Edits to a minibinder against a GxxExxY protein

The target is a GxxExxY protein from the Microgenomates group.

Target sequence: MKNQQSDKILYKELSYQIVGALFDAFKSLGSNYQEKYCQRAVEIFLIKRKIPFKREVPVKIAIDNNLIGRHFLDFLISDSVILELKKGNKDNMSDVKQVLMYLKTTGLKLGILAYFGSNGVTYKRIINSDSRHSQMNS

Starting binder sequence: MPDSEWKKKLDFGLDIEKNRLTIYNAEGRLKVEALMVKPKGTNAKASVRDLDTGEVYYFNSEDDAFRFAAKKAEE

Computed backbone of the complex, before any changes:
Amino acid sequence: MKNQQSDKILYKELSYQIVGALFDAFKSLGSNYQEKYCQRAVEIFLIKRKIPFKREVPVKIAIDNNLIGRHFLDFLISDSVILELKKGNKDNMSDVKQVLMYLKTTGLKLGILAYFGSNGVTYKRIINSDSRHSQMNS
Amino acid sequence: MPDSEWKKKLDFGLDIEKNRLTIYNAEGRLKVEALMVKPKGTNAKASVRDLDTGEVYYFNSEDDAFRFAAKKAEE
Repeated sequence: MKNQQSDKILYKELSYQIVGALFDAFKSLGSNYQEKYCQRAVEIFLIKRKIPFKREVPVKIAIDNNLIGRHFLDFLISDSVILELKKGNKDNMSDVKQVLMYLKTTGLKLGILAYFGSNGVTYKRIINSDSRHSQMNS
Repeated sequence: MPDSEWKKKLDFGLDIEKNRLTIYNAEGRLKVEALMVKPKGTNAKASVRDLDTGEVYYFNSEDDAFRFAAKKAEE
């Protein structure tokens, strides 16, 4: 019956804290550093916010059950949320497809794709979302 | 939670098998659907449907469709 708008945001409070760490990192580091330094700055601010995380978590890449390689996630936050960092601001579909593939492989529900650009940080929330409208269960 | 912080937050879902992108606003409402598949009867590579108006837009690249869909969902 009634819309449950605010209740449909996956990991709302955790993702809010993660995004805060991203903005803290950019504010502290600025725009002229390689991606690895952006990752280290984010790491510092996750620690300051007392958010547990793991770095460089392997995810197998397979086609029809044939392993073709691995990707190492930048961050796995609270064993629940994937965080991937990129330099620049290239809104492209391939990055979204990549994060969603990682979500499906790991069984996780939310990924955050963050871009450290020249003027700030932007981010996208990628969800494993095939059931989002169907949350209207009675 | 402050409305201004969440007004522009979008959730991006993708059905990889159907190559269908769905975009939800901060209230969880489905705003936009993009199909990254050639629409029948066109030379386009992708299409975006604005679910508020019913309008369909055609694009010659997935990335152009994606960027348009994200922008449209913020409206």

All structures and binding outcomes here are computed rather than measured, so experiments could tell a different story.

Step 1. The edit is Asp11→Tyr, in the binder's first strand, where the aspartate forms a salt bridge with target Arg125 and lies against target Ile127. Given this edit, the variant is expected to fall far short of the starting design in binding the target. It can no longer be placed on the target with confidence. The likely cause is the loss of the charge pair with Arg125, perhaps made worse by the bulk of the ring. Asp11 stays.

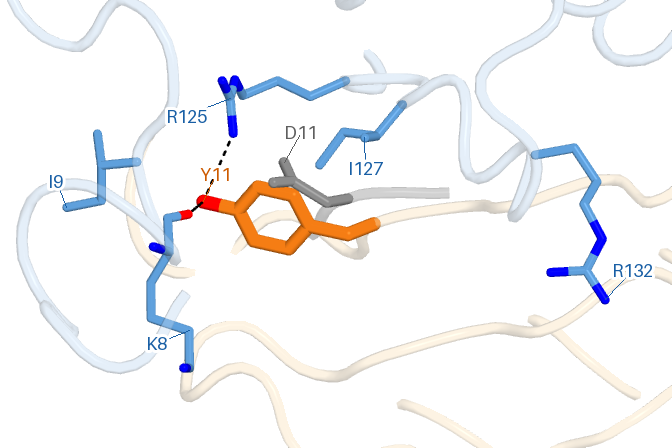
Asp11→Tyr, with the old side chain in gray, the new one in orange, and target residues including Ile9, Arg125 and Ile127 in blue. Each close-up shows one of several predicted models, with close polar atoms joined by dashes; the text goes by what most predictions agree on, which may be fewer bonds.

Step 2. Gly13→Ile in the first strand comes with Glu74→Arg in the second helix. The glycine only grazes target Ile127 and Ser129, and the glutamate has no steady partner. What the pair does to predicted binding is strengthen it greatly. Binder Ile13 now rests on those two target residues, while binder Arg74 sits near the like charge of target Lys124. The binder shifts: its Met1 reaches target Phe23, its Lys9 meets target Ile9, and its Glu5 gains a backbone hydrogen bond to target Tyr123, though its Tyr24 leaves Ile127. Isoleucine suits a strand better than glycine and adds nonpolar surface, which could explain the gain, but neither edit is tested alone. Both are carried forward.

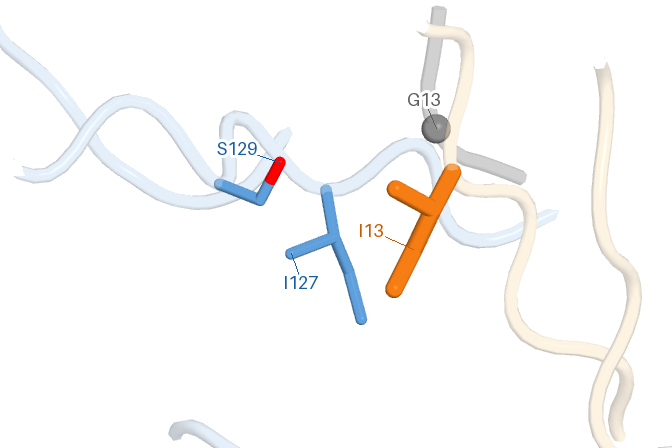
Gly13→Ile beside target Ile127 and Ser129.

Step 3. Lys9→Val, in the loop before the first strand, is paired with Asp11→Val. The lysine lies along target Ile9, Tyr123 and Arg125, close to the arginine's positive charge, and the aspartate pairs with that arginine and touches target Ile127. If we introduce both valines, what we should see is much looser binding than the best design so far is predicted to have. No reliable bound structure emerges. Losing the salt bridge would fit with step 1, although the short, branched side chain at position 9 may also contribute. Neither edit is kept.

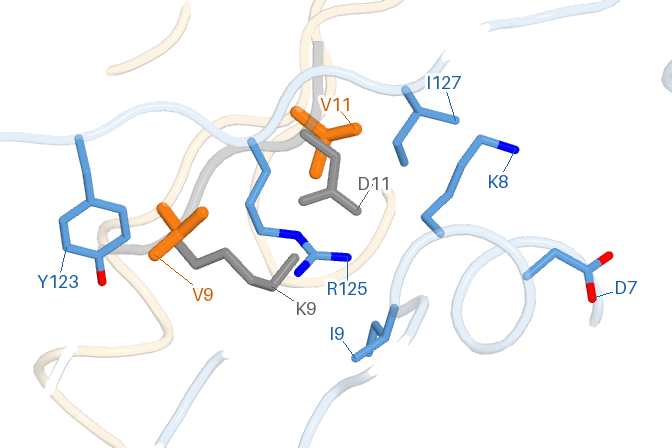
Lys9→Val and Asp11→Val with target Ile9, Tyr123, Arg125 and Ile127.

Step 4. Lys9→Met changes the same loop lysine, which touches target Ile9, Tyr123 and Arg125, this time on its own. The binder with this edit is predicted to outbind the best design so far. Methionine keeps all of those contacts. It is long and flexible like lysine but uncharged, so it probably preserves the packing while relieving repulsion from Arg125. Met9 is carried forward.

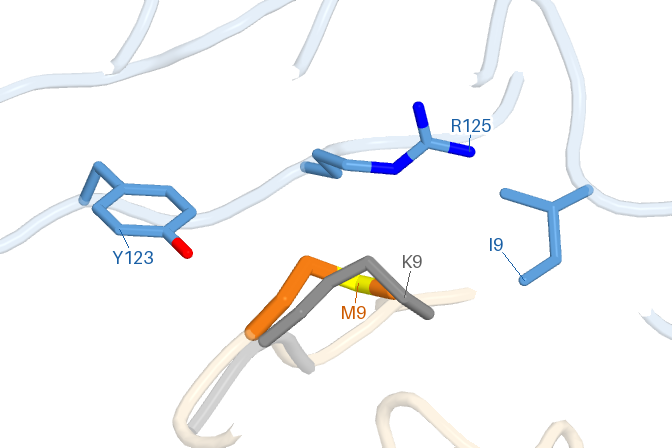
Lys9→Met among target Ile9, Tyr123 and Arg125.

Step 5. Phe66→Tyr adds a hydroxyl to a ring in the second helix that sits against target Asp91, Asn92, Met93, Val96 and Lys124. Relative to the best design so far, the edit is likely neutral for binding. The tyrosine retains most of the packing and hydrogen bonds to Asp91 and Lys124, while target Ser15 trades binder Trp6 for binder Met9. The new hydrogen bonds may only repay the cost of taking these polar groups out of water. Phe66 stays.

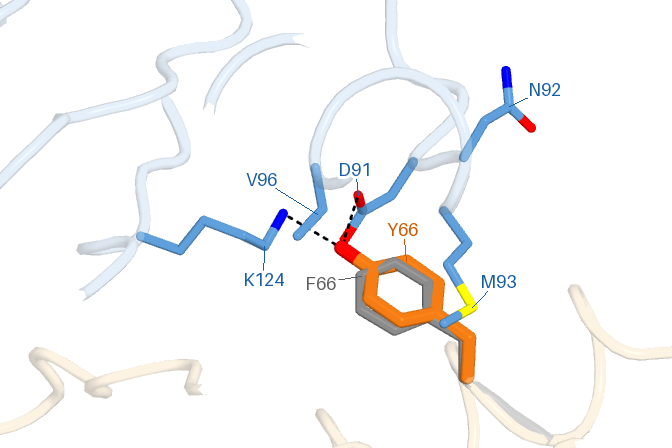
Phe66→Tyr with target Asp91, Asn92, Met93, Val96 and Lys124.

Step 6. Leu10→Phe alters a first-strand residue whose backbone hydrogen bonds to the backbone of target Arg125. Given the phenylalanine, the variant is expected to fall short of the best design so far. The new residue only brushes Arg125. Binder Met9 picks up target Ser15 and Tyr16, but binder Met1, Asp3 and Trp6 lose contacts with target Gly20, Tyr16 and Ser15, respectively. The larger side chain seems to disturb the strand pairing and the segment that precedes it. Leu10 stays.

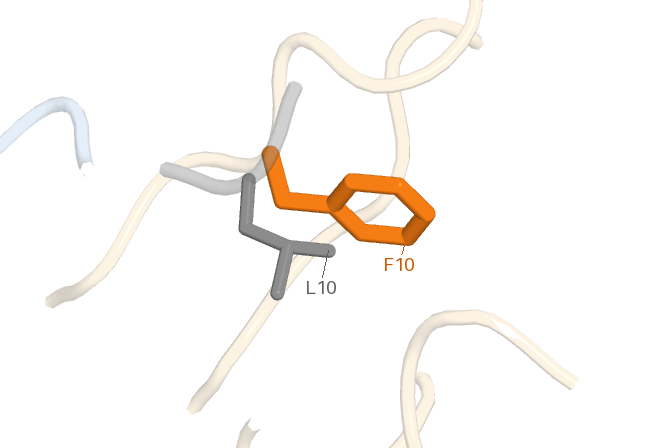
Leu10→Phe, with no target residue near enough to be drawn.

Step 7. Phe66→Asn puts a small amide in place of the ring that lies on target Met93, Val96 and their neighbors. What this does to modelled binding is weaken it severely. The variant has no trustworthy docked arrangement, so there are no new contacts to read. Presumably asparagine is too short and too polar to cover this partly hydrophobic patch. The edit is dropped.

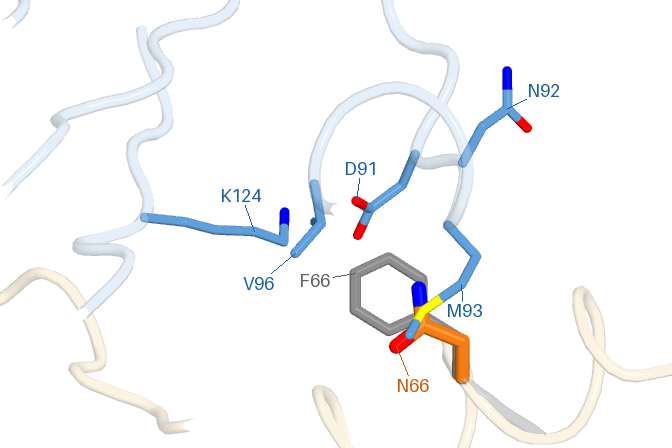
Phe66→Asn laid onto the earlier design's pose, with target Asp91, Asn92, Met93, Val96 and Lys124.

Step 8. Glu5→Gln in the first helix comes with Arg67→Ser in the second. The glutamate touches target Phe23 and makes a backbone hydrogen bond to target Tyr123, while the arginine lies against target Asp91 and hydrogen bonds to its backbone. If we introduce both edits, what we see in the prediction is roughly steady binding. Glutamine keeps the glutamate's contacts and serine still hydrogen bonds to Asp91, although binder Met1 slips off target Gly20 and Phe23. Each replacement seems able to do much of the old residue's job without its charge. Neither is adopted.

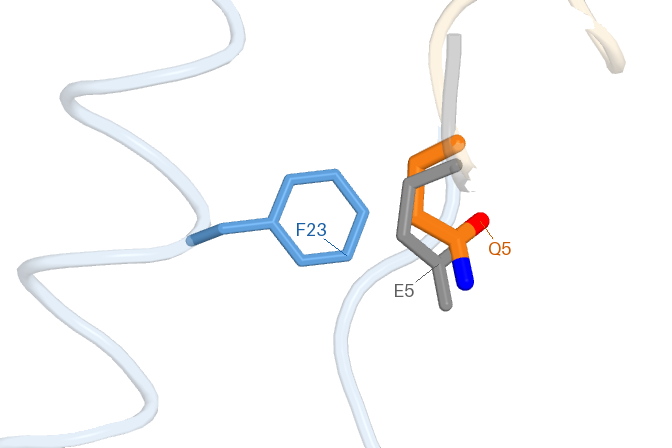
Glu5→Gln beside target Phe23.

Step 9. Asp3→Asn and Lys8→Ala both fall in the first helix, where the aspartate hydrogen bonds to target Tyr16 and the lysine just reaches target Tyr123. The binder with these edits is predicted to underperform the best design so far. Neither new residue holds a steady contact, and binder Met1 loses target Gly20. An amide is generally a weaker hydrogen bond acceptor than a carboxylate, so the lost bond to Tyr16 is a plausible cause, but the two edits cannot be separated. Both are dropped.

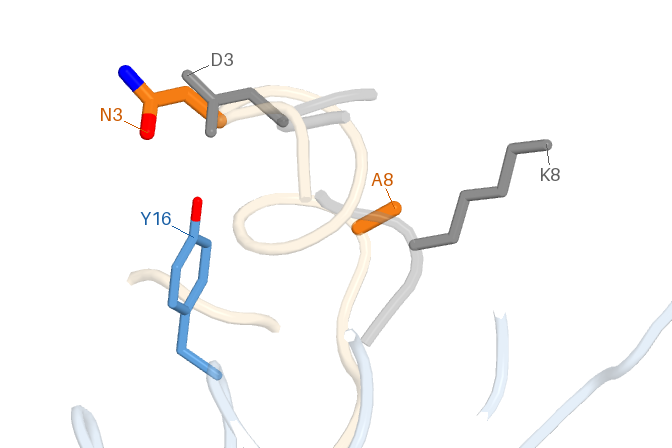
Asp3→Asn and Lys8→Ala with target Tyr16.

Step 10. Phe12→Leu changes a first-strand residue that leans on target Lys124 and pairs, backbone to backbone, with target Arg125 and Ile127. Relative to the best design so far, the edit is likely beneficial for binding. Leucine keeps these interactions and also reaches target Val96 and Ile126. Elsewhere, binder Pro2 meets target Phe23, binder Glu5 adds a hydrogen bond to target Tyr123, and binder Met9 meets Lys124. The smaller, branched side chain probably fits between the target's helix and strand better than a flat ring does. Leu12 is carried forward.

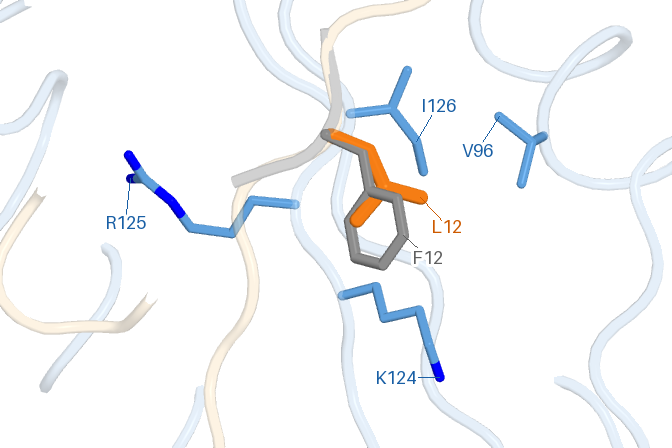
Phe12→Leu among target Val96, Lys124, Arg125 and Ile126.

Step 11. Arg67→Phe replaces the second-helix arginine, which now lies along target Lys90 and Asp91 and hydrogen bonds to the Asp91 backbone. Given this edit, the variant is expected to roughly equal the best design so far. The ring only skims target Asn89 and Asp91. Binder Lys8 and Leu10 gain contacts with target Tyr123 and binder Ile16 reaches target Lys104, while Leu10 leaves target Lys124. Either the arginine contributes little or these small gains offset its loss. Arg67 stays.

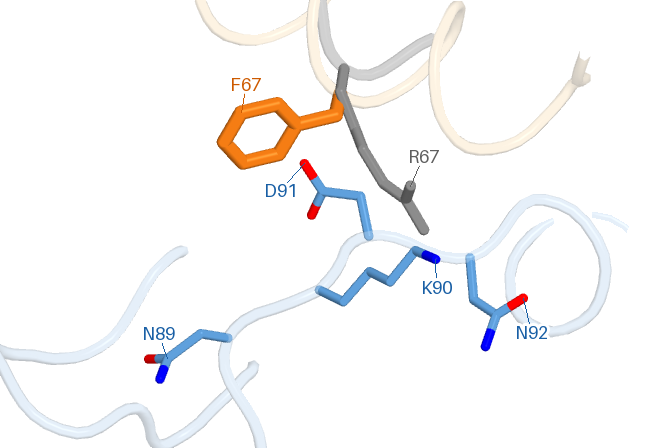
Arg67→Phe near target Asn89, Lys90, Asp91 and Asn92.

Step 12. Leu30→Phe, in a loop, is combined with Ala70→Val in the second helix. The leucine makes glancing contact with target Asn3, as does the alanine with target Asp91 and Lys124. What the pair does to predicted binding is weaken it sharply. The complex cannot be modelled with confidence, and such faint original contacts do not explain why. Both edits add bulk and might crowd the interface or the binder's own fold, but neither can be singled out. Both are dropped.

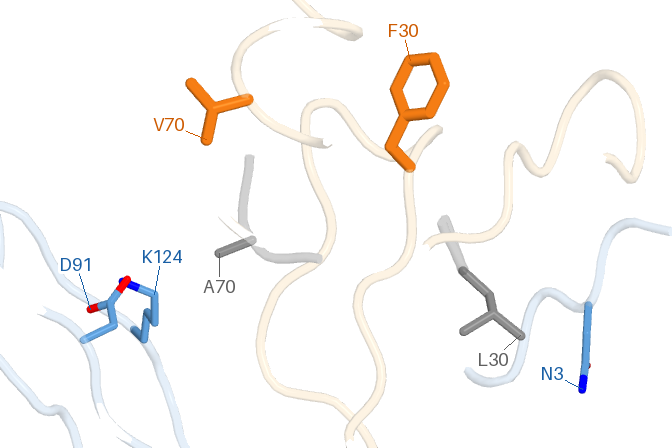
Leu30→Phe and Ala70→Val laid onto the earlier design's pose, with target Asn3, Asp91 and Lys124.

Step 13. Phe66→Tyr returns, now in a binder carrying Leu12, where the phenylalanine still touches target Asp91, Asn92, Met93, Val96 and Lys124. If we introduce it here, we can expect essentially unchanged binding. The tyrosine covers the same residues except Lys124 and lacks the hydrogen bonds of step 5. Binder Ile16, Leu21 and Arg67 gain contacts with target Lys104, Met93 and Asn92, respectively. A similar outcome with and without the tyrosine's hydrogen bonds suggests that the ring is what matters. Phe66 stays.

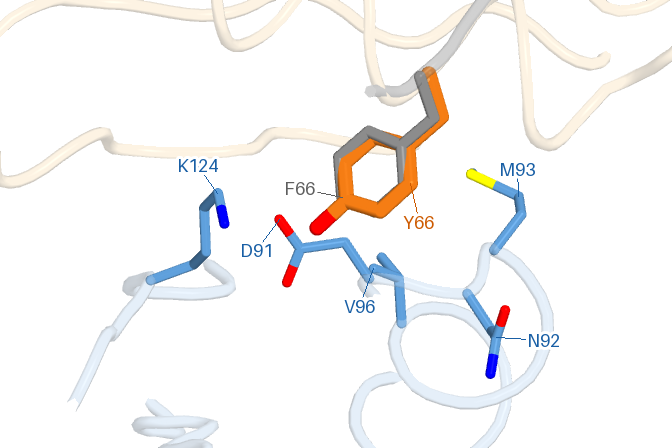
Phe66→Tyr beside target Asp91, Asn92, Met93, Val96 and Lys124.

Step 14. Phe66→Ser exchanges that ring, seated on the patch around target Met93 and Val96, for a short hydroxyl side chain. The binder with serine is predicted to underperform the best design so far by a wide margin. It finds no convincing position on the target. As with asparagine, a small polar residue probably leaves the nonpolar surface uncovered. The edit is dropped.

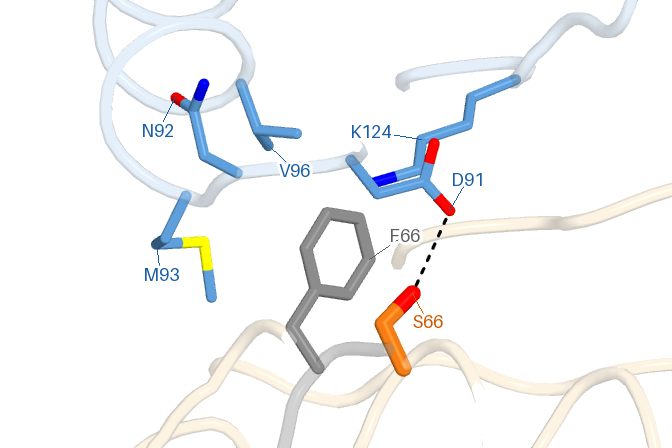
Phe66→Ser laid onto the earlier design's pose, with target Asp91, Asn92, Met93, Val96 and Lys124.

Step 15. Leu10→Phe is also tried alongside Leu12, where binder Leu10 touches target Lys124 as well as pairing with the backbone of target Arg125. Relative to the best design so far, the edit is likely to be strongly detrimental to binding. The binder shifts, with its Phe10 on target Tyr123 and its Leu14 taking up a backbone bond to Arg125 and touching target Val96 and Lys124. Binder Asp3 and Glu5 lose hydrogen bonds to target Tyr16 and Tyr123, and binder Met1 leaves target Gly20. As in step 6, the ring seems to upset the strand pairing, here perhaps enough to change its register. Leu10 stays.

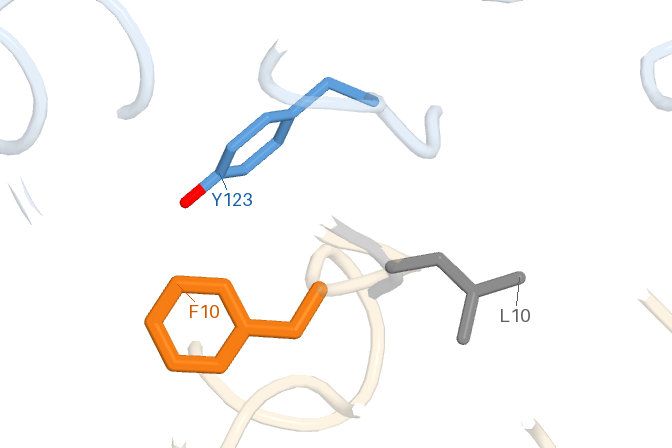
Leu10→Phe beside target Tyr123, with the old binder laid onto the new pose.

Step 16. Phe66→Arg brings a long, charged side chain to where the ring contacts target Asp91, Asn92, Met93, Val96 and Lys124. Given the arginine, the variant is expected to fall far short of the best design so far. No dependable model of the complex results. Although arginine could in principle pair with Asp91, it would probably put its charge against nonpolar side chains and close to Lys124. The edit is dropped.

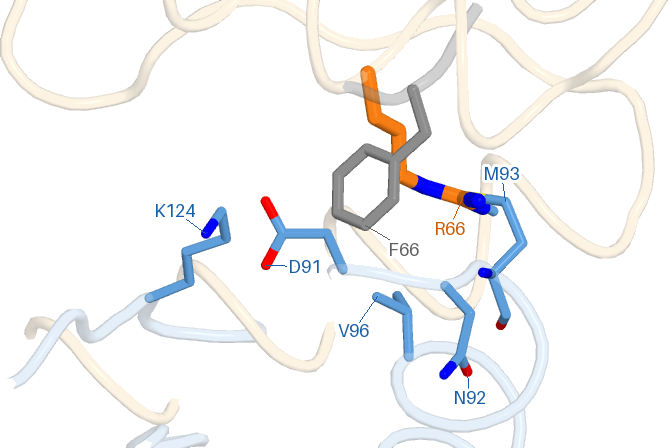
Phe66→Arg laid onto the earlier design's pose, with target Asp91, Asn92, Met93, Val96 and Lys124.

Step 17. Asp11→Tyr is combined with Asp52→Phe. Binder Asp11 forms its salt bridge with target Arg125 and touches target Ile127, whereas binder Asp52, in a loop, has no steady target contact. What these edits do to computed binding is weaken it greatly. The tyrosine lies against target Ile9 and Arg125 with no charge pair, and the phenylalanine finds no lasting partner. Binder Leu10 and Arg67 gain hydrogen bonds to target Tyr123 and Asn92, but binder Asp3 loses its bond to target Tyr16 and binder Asp63 comes off Asn92. Step 1 points to the change at position 11, though an effect of position 52 cannot be excluded. Neither edit is kept.

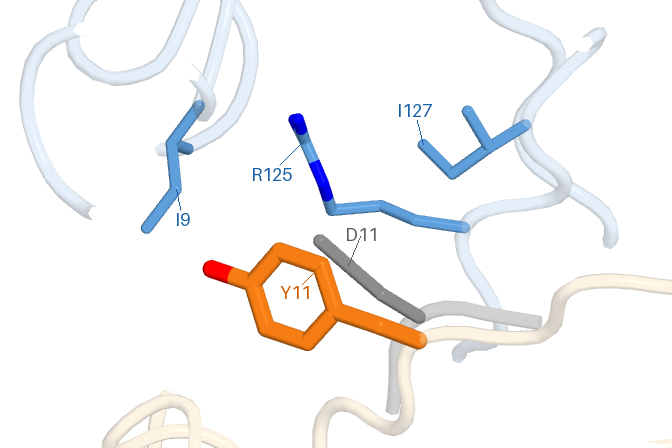
Asp11→Tyr with target Ile9, Arg125 and Ile127.

The best design overall is the one from step 10. It carries Lys9→Met, Phe12→Leu, Gly13→Ile and Glu74→Arg, has a confidently modelled interface, and is predicted to bind far better than the start.

Final binder sequence: MPDSEWKKMLDLILDIEKNRLTIYNAEGRLKVEALMVKPKGTNAKASVRDLDTGEVYYFNSEDDAFRFAAKKARE

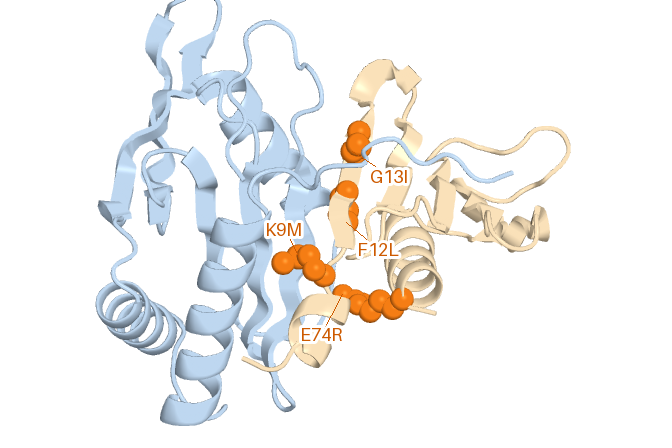
The whole final complex, with the target in pale blue, the binder in pale orange, and the side chains that differ from the start as orange spheres.

The predictions favor a binder whose first strand pairs with the target's strand at Arg125 and Ile127. Around target Arg125, they prefer aspartate at binder position 11 for the salt bridge and uncharged methionine over lysine at position 9. Leucine does better than phenylalanine at both 10 and 12. Isoleucine at 13 covers target Ile127, though its benefit is seen only together with binder Arg74.

On the binder's second helix, position 66 calls for an aromatic ring, phenylalanine or tyrosine, over target Met93 and Val96, while position 67 is tolerant. The binder's N-terminal segment lies on the target helix bearing Tyr16 and Phe23, where the hydrogen bond from binder Asp3 may be worth preserving. Binder Leu14 and Ile16 on target Leu100, and the salt bridge from binder Glu62 to target Lys97, also belong to the modelled interface but are untested. The predictions argue against giving up the acid at 11, placing phenylalanine at 10, using a small polar residue or arginine at 66, and enlarging 30 and 70 together.